The surface this nanobody covers is made of strands and loops, with a helix contributing tyrosines. It offers hydrophobic side chains, acidic glutamates and a run of glycines, and it belongs to a Knr4/Smi1-like domain-containing protein from Pseudomonadota.

Target sequence: MTNVPPELIAYHQSGKSLVCELDVSPFLCEFWPLDELERYNQEYEVSEYAAGYFGFATNGGGEMYAISPSGTVVYLPFIGMEPEAAREIAASWHSFEGMLRNAL

Starting nanobody: EVQLLESGGGEVQPGGSLRLSCAASGFTFSDFYMSWYRQAPGKQREWVSTINLGGKTYYAESVKGRFTISRDNAKNTLYLQMSSLRAEDTAVYYCAKLNFIRDVGPRDLLPYWGQGTLVTVKP

In silico complex, binder last:
Amino acid sequence: MTNVPPELIAYHQSGKSLVCELDVSPFLCEFWPLDELERYNQEYEVSEYAAGYFGFATNGGGEMYAISPSGTVVYLPFIGMEPEAAREIAASWHSFEGMLRNAL
Amino acid sequence: EVQLLESGGGEVQPGGSLRLSCAASGFTFSDFYMSWYRQAPGKQREWVSTINLGGKTYYAESVKGRFTISRDNAKNTLYLQMSSLRAEDTAVYYCAKLNFIRDVGPRDLLPYWGQGTLVTVKP
Repeated sequence: MTNVPPELIAYHQSGKSLVCELDVSPFLCEFWPLDELERYNQEYEVSEYAAGYFGFATNGGGEMYAISPSGTVVYLPFIGMEPEAAREIAASWHSFEGMLRNAL
Repeated sequence: EVQLLESGGGEVQPGGSLRLSCAASGFTFSDFYMSWYRQAPGKQREWVSTINLGGKTYYAESVKGRFTISRDNAKNTLYLQMSSLRAEDTAVYYCAKLNFIRDVGPRDLLPYWGQGTLVTVKP
């Protein structure tokens, strides 16, 4: 938990939905379990391929959601992961959180 | 083993219609979100449409109002009804099984793809 960005901890503890919709293709966001976040980042080798990024969710279509070193929220692809492949979704966590709607 | 078999592609005149089908096997079809993607020659694969477990549908802006995704869980089949087709819709269309952690675990988050079906809209 100590390496998990505080905004993710706060989101998970808030009771908000972990399966969401938003207006960025493919329109779905499934948050990874809070107690698995560090393990999944290790398993995907995020620090190796995209140093300073922290993955936290999937869109189901081959990309993860991640917080960038500058605090933006981006997509990183699981295949071909590198900082240059990142696509910005939101300028900040606060902005990203405001985009989310319950999927169910 | 997961298998996705697309069909229904072909040549069509501009403004025409086609219905694509995707026969699925090797998994519990009703438990998974399903999508269509497409890849035009020389371009990257792009997302077209998604249908969730409850039947809610999502569309890329370029196809909204012209394409309709649907599923028949009893037949394990995904559909894409395409109408008002344009030359820019020419592509190989792929059926995709979306993979979420809750369904497949962290190592299997890549979508499974079919082999594709070619749609050609004549100039």

All structures and outcomes here are computed predictions, and none has been measured. Residues are numbered sequentially along each chain, not by an antibody scheme.

At the start, the binder's Y33 in CDR1 lies against target L28, and its framework W47 covers target S25, P26 and F27. Binder Y58 in CDR2 reaches target E21 and F27, while CDR3 spreads from target L28 and E30 to Y40, Y44, G60, G61, F78 and I79. Each candidate is made from the incumbent, the best design so far, and compared with it.

What does Y58F/R102K/L109F do to the starting design? It is predicted to impair binding. In the incumbent, Y58 hydrogen-bonds to target E21, the backbone of R102 bonds to target E30, and L109 rests on target Y44, T58 and F78. The candidate cannot be placed reliably, so its contacts are unknown. Losing the hydroxyl at 58 or adding bulk at 109 could be costly, but the edits cannot be judged separately.

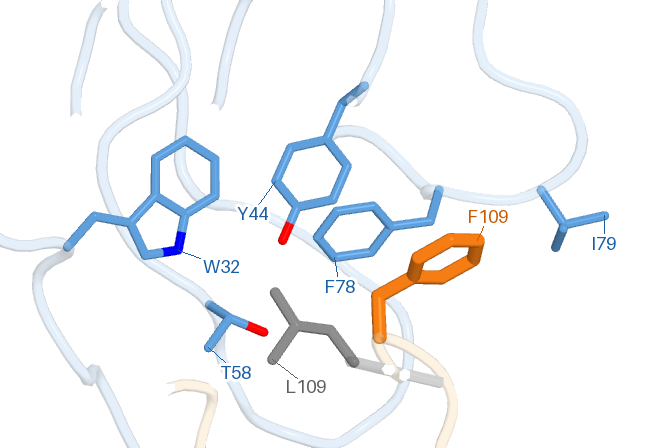
Binder edit L109F near target Y44, T58 and F78, with the old side chain gray, the new one orange and target residues blue. Dashes in these pictures mark polar contacts in a single prediction; only those that persist from model to model count as bonds in the text.

How does I101Y fare by itself? It scores below the incumbent. In CDR3, I101 bonds through its backbone to target E30 and fits against E30, W32 and Y40. The tyrosine version has no dependable pose. A larger ring may be awkward in the loop as it stands, though no contacts are available to confirm that.

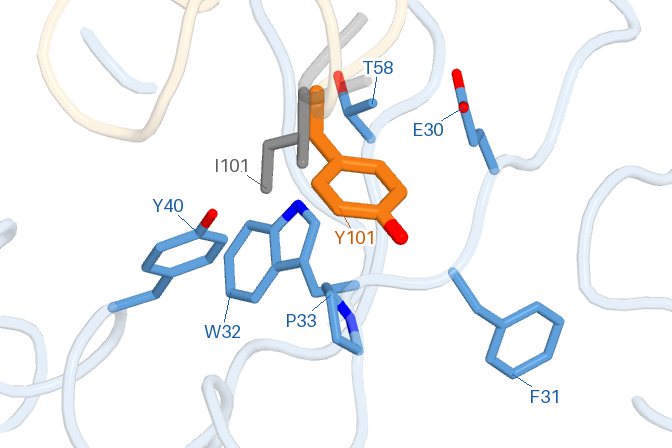
Binder edit I101Y among target E30, W32, P33 and Y40.

And if CDR2 receives N52D/Y58V/Y59A? Predicted affinity is much lower. Of these binder positions, only Y58 steadily contacts the target at this stage, and valine could not keep its hydrogen bond to target E21. Aspartate also adds negative charge against an acidic surface. With no clear binding mode and several edits at once, both explanations are tentative.

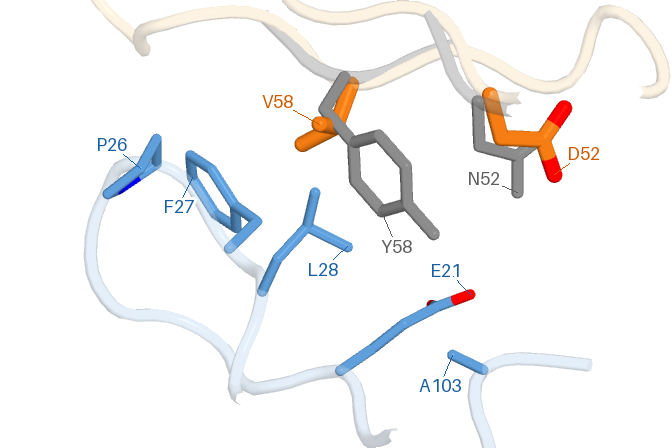
Binder edits Y58V and N52D, laid onto the earlier design's pose, near target E21, F27 and L28.

What follows from enlarging a CDR3 ring with F100W? The predicted effect is about neutral, and the incumbent stays. F100 lies on target L28 and E30, and tryptophan keeps both while extending to target V19. There appears to be room for the larger ring, but touching more of the target brings no evident gain.

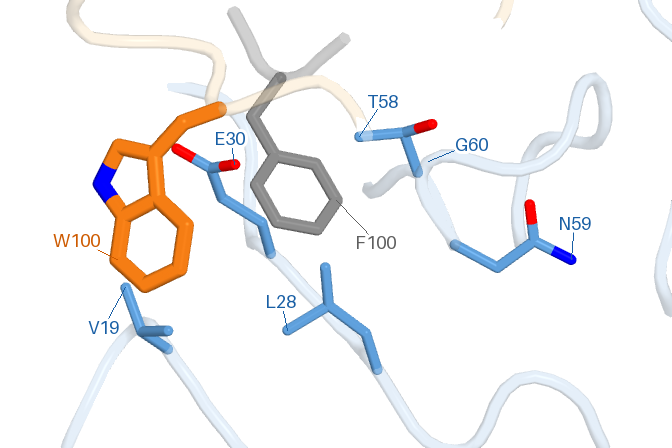
Binder edit F100W beside target V19, L28 and E30.

What about P111K, near the end of CDR3? This is predicted to impair binding severely. P111 sits against target G61, whereas the lysine candidate finds no reliable position. Proline restricts the backbone and offers a compact surface to the glycine loop, and a long, flexible, charged side chain plausibly does neither.

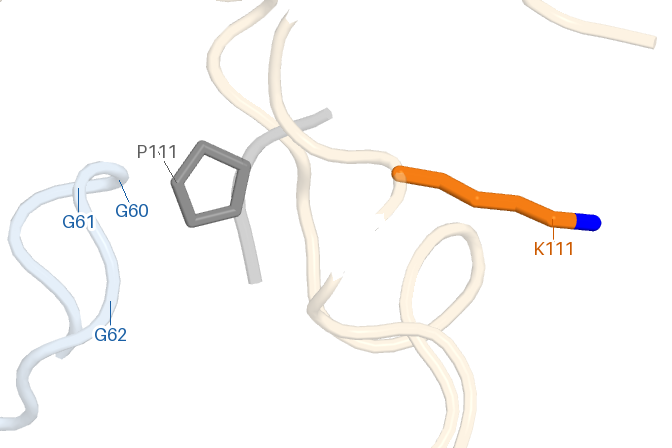
Binder edit P111K, laid onto the earlier design's pose, by target G60, G61 and G62.

Where does G105S leave the design? It scores far above the incumbent and takes its place. Neither glycine nor serine holds a steady target contact here, so direct contacts do not explain the gain. Elsewhere, binder T50 gains a hydrogen bond to the backbone of target P26, L98 meets target L28, and I101 meets target T58, while R102 loses its backbone bond to target E30. Serine is less flexible than glycine and may favor a CDR3 shape that seats the binder better.

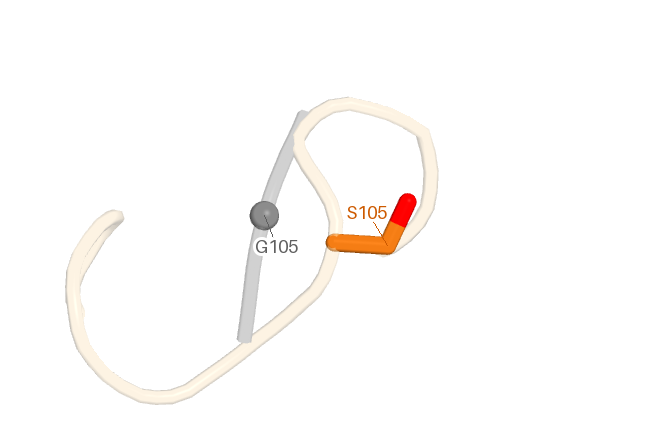
Binder edit G105S, with no target residue near enough to be drawn.

With S105 in place, what comes of N99Q/F100W/I101Y? Predicted affinity is higher, and all three edits are carried forward. Q99 keeps the backbone-to-backbone bond with target G60 and also presses against that residue. W100 covers target V19, L28 and E30, where the incumbent's F100 covers only L28. Y101 retains the contacts with target E30, W32 and Y40, and trades T58 for P33.

The rest of the loop adjusts too. Binder P106 gives up target Y40 and its backbone bond to Y44 to lie against E43 and Y44, L109 gains target I79, and L110 leaves target F78. No single edit can take the credit. Since I101Y alone is unfavorable in the starting design, its effect probably depends on S105 or the accompanying edits.

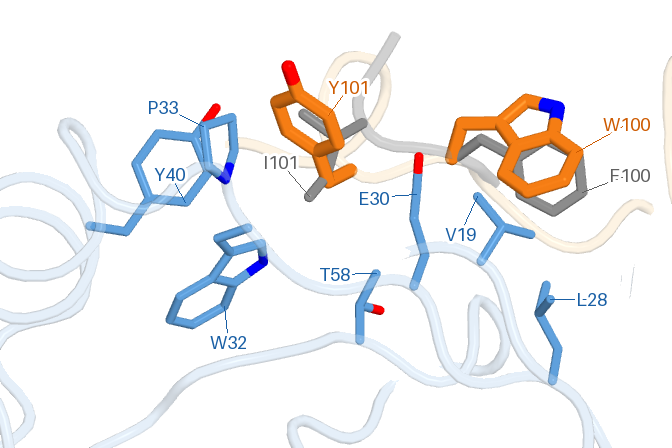
Binder edits I101Y and F100W with target V19, L28, E30, W32, P33 and Y40.

What happens when position 99 changes again, with Q99H? The predicted effect is strongly negative. The backbone bond to target G60 disappears, and histidine only brushes target V19, L28 and E30. Asparagine and glutamine both support that bond, which suggests that a side chain can decide whether its own backbone sits where pairing is possible.

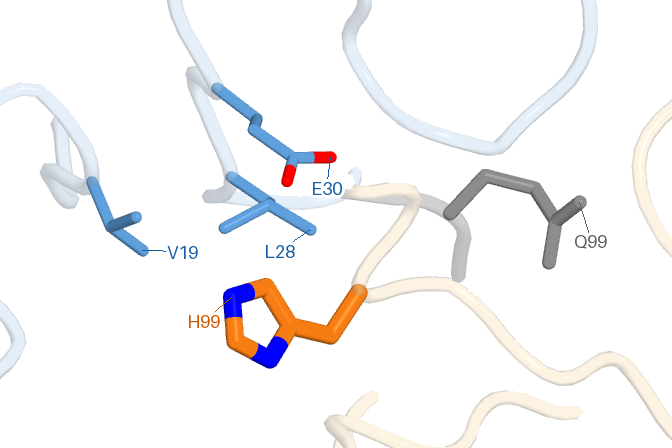
Binder edit Q99H, with the old binder laid onto the new pose, near target V19, L28 and E30.

How does Y58T compare? Predicted affinity is lower. Threonine still touches target F27 but loses the tyrosine's hydrogen bond and packing with target E21, presumably because its hydroxyl cannot reach as far. Target F27 also changes partners, gaining binder T50 and K56 and losing W47, which apparently does not compensate.

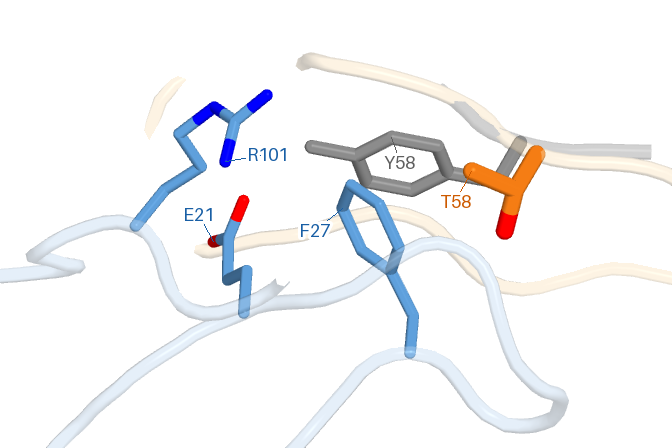
Binder edit Y58T beside target E21, F27 and R101.

What should we expect from T50V/S105T/P111S? The candidate scores far below the incumbent, and its placement is uncertain. Valine lacks the hydroxyl with which T50 can bond to the backbone of target P26. Threonine adds a branch at 105, where serine just grazes target Y44, and serine at 111 removes the proline lying on target G61. Any of these could contribute.

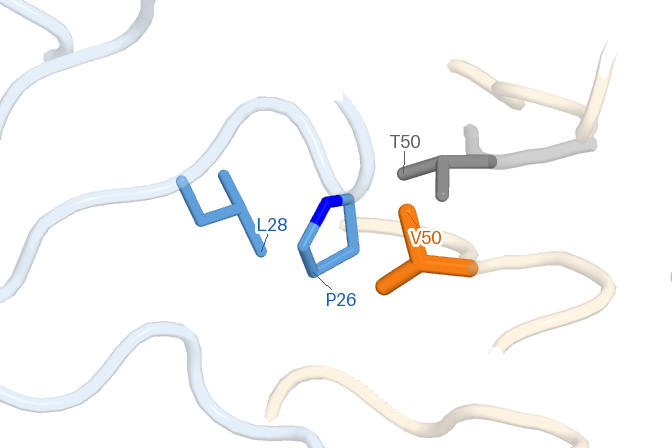
Binder edit T50V next to target P26 and L28.

Suppose CDR3 takes a longer side chain, with V104M? That is predicted to impair binding greatly. Valine makes only glancing contact with target Y44, and methionine only glancing contact with Y40 and Y44. The contacts do not account for so large a loss, although valine's branching close to the backbone may help shape the loop.

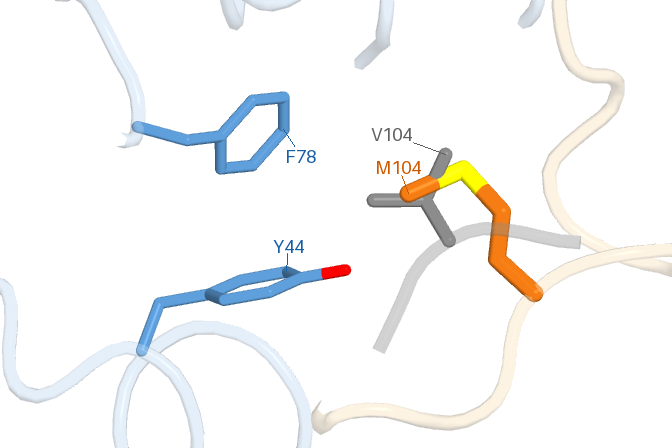
Binder edit V104M near target Y44 and F78.

What is the effect of Y33F in CDR1? Predicted affinity is much lower. In the incumbent, Y33 hydrogen-bonds to target E21 and leans on E21 and L28. Phenylalanine keeps the packing and adds target A103, but cannot form the bond. Binder Y58 also stops packing against E21, while bonding to target R101, and binder T50 and P106 gain packing on target P26 and Y40, respectively. The hydroxyl's bond to the glutamate seems to outweigh these additions.

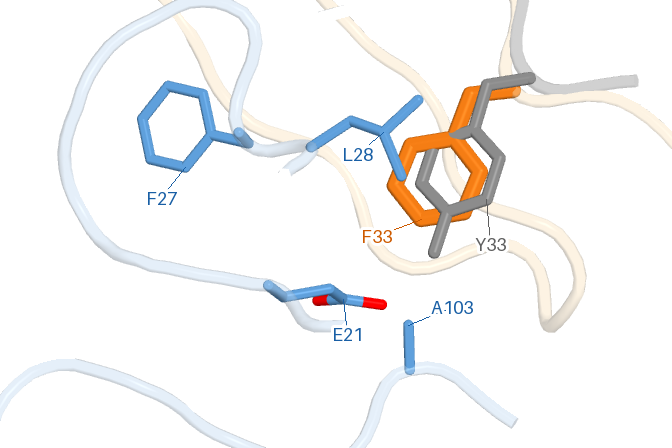
Binder edit Y33F among target E21, F27, L28 and A103.

How does a different ring do at position 111, in P111H? It scores far below the incumbent. Proline's contact with target G61 gives way to a complex that cannot be modelled with confidence. Lysine and histidine differ in shape yet fare alike, pointing to a need for proline's compactness or rigidity.

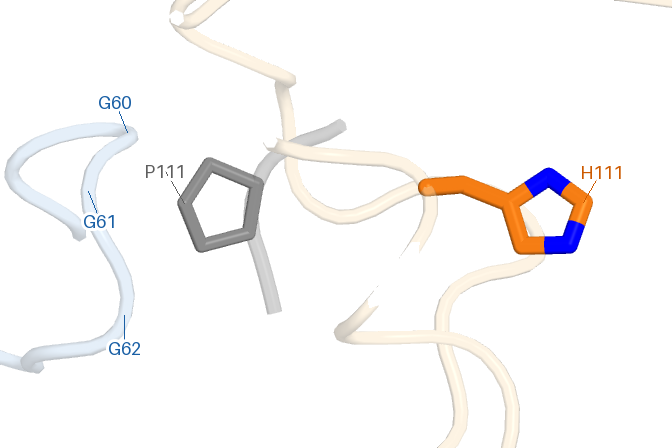
Binder edit P111H, laid onto the earlier design's pose, by target G60, G61 and G62.

And removing the neighboring side chain, with L110G? This is predicted to improve binding, and the candidate becomes the incumbent. Leucine rests on target I79, whereas glycine merely skims target G62. Lost packing does not explain a gain. Glycine may instead let CDR3 turn more comfortably between L109 and P111, both of which stay on the target.

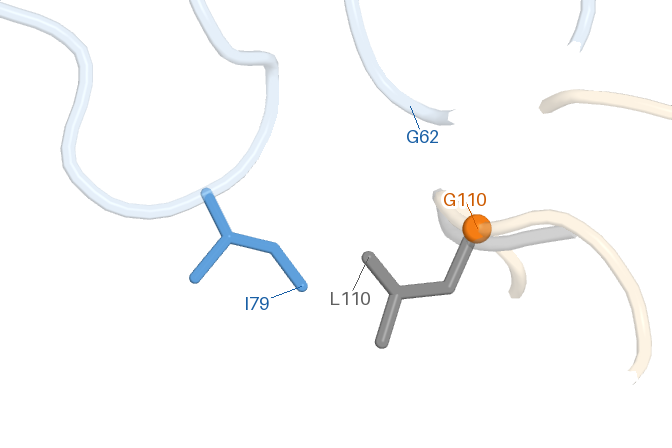
Binder edit L110G with target G62 and I79.

What does N52D do without other edits? The predicted effect is negative and large. In this incumbent, CDR2 residue N52 hydrogen-bonds to target E21, while the aspartate candidate yields no trustworthy pose. Asparagine's amide can donate a hydrogen bond to a carboxylate. Aspartate, though nearly the same size, would be expected to repel it.

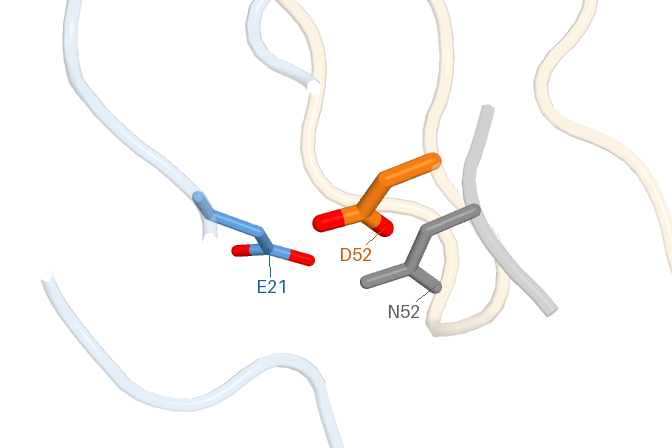
Binder edit N52D beside target E21.

What results from exchanging a ring for a flexible chain, with Y101M? Predicted affinity is far lower. Methionine keeps the backbone bond to target E30 and the contacts with W32 and Y40, and it reaches Y44. However, it loses packing against target E30 and P33, and binder V104 loses its backbone bond to target Y44. In this version of the loop, the broad ring probably both fills the site and positions nearby residues.

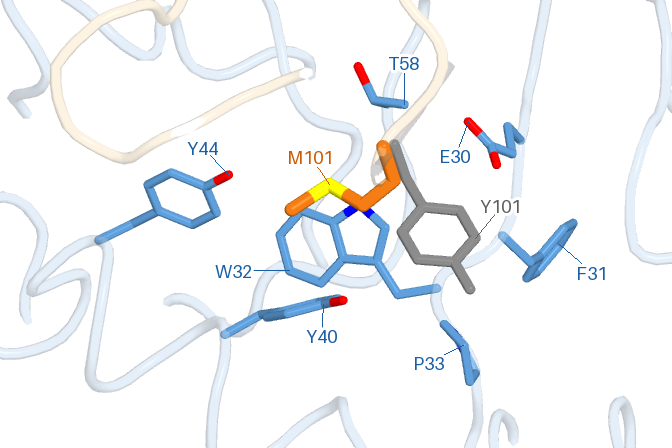
Binder edit Y101M among target E30, W32, P33, Y40 and Y44.

The best design overall carries N99Q/F100W/I101Y/G105S/L110G. It scores far above the start, and its interface is modelled with confidence.

Final nanobody: EVQLLESGGGEVQPGGSLRLSCAASGFTFSDFYMSWYRQAPGKQREWVSTINLGGKTYYAESVKGRFTISRDNAKNTLYLQMSSLRAEDTAVYYCAKLQWYRDVSPRDLGPYWGQGTLVTVKP

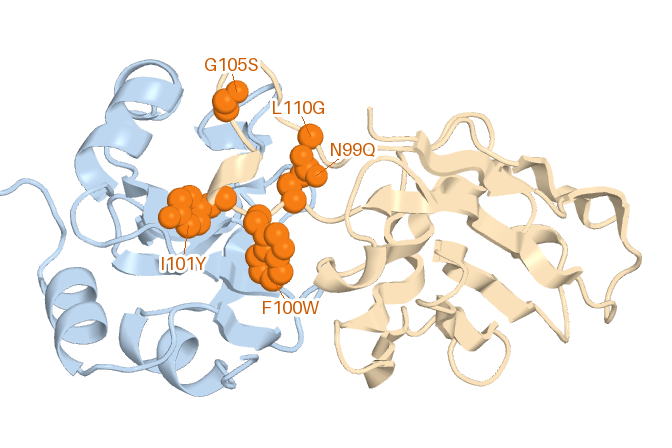
The whole final complex, with the target pale blue, the binder pale orange and side chains that differ from the start as orange spheres.

What, then, does this target want from a binder? Around target E21, the predictions favor neutral hydrogen-bond donors with enough reach: binder Y33, N52 and Y58. Nearby, the binder's aromatic W47 covers target S25 to F27, and its T50 bonds to the backbone of target P26.

In CDR3, they favor an amide side chain at 99, with the backbone paired to target G60, and an aromatic ring at 100 over target L28. Tyrosine at 101 suits target E30, W32, P33 and Y40, at least alongside Q99, W100 and S105. Binder L98 and L109 supply hydrophobic packing, and P106 lies on the target helix. Valine at 104, serine at 105, glycine at 110 and proline at 111 are preferred, perhaps largely for the shape they give the loop.

The predictions disfavor negative charge facing target E21, removing or shortening its hydrogen-bond partners, histidine at binder position 99, methionine at 101 or 104, and replacing the proline that rests on the target's glycine loop.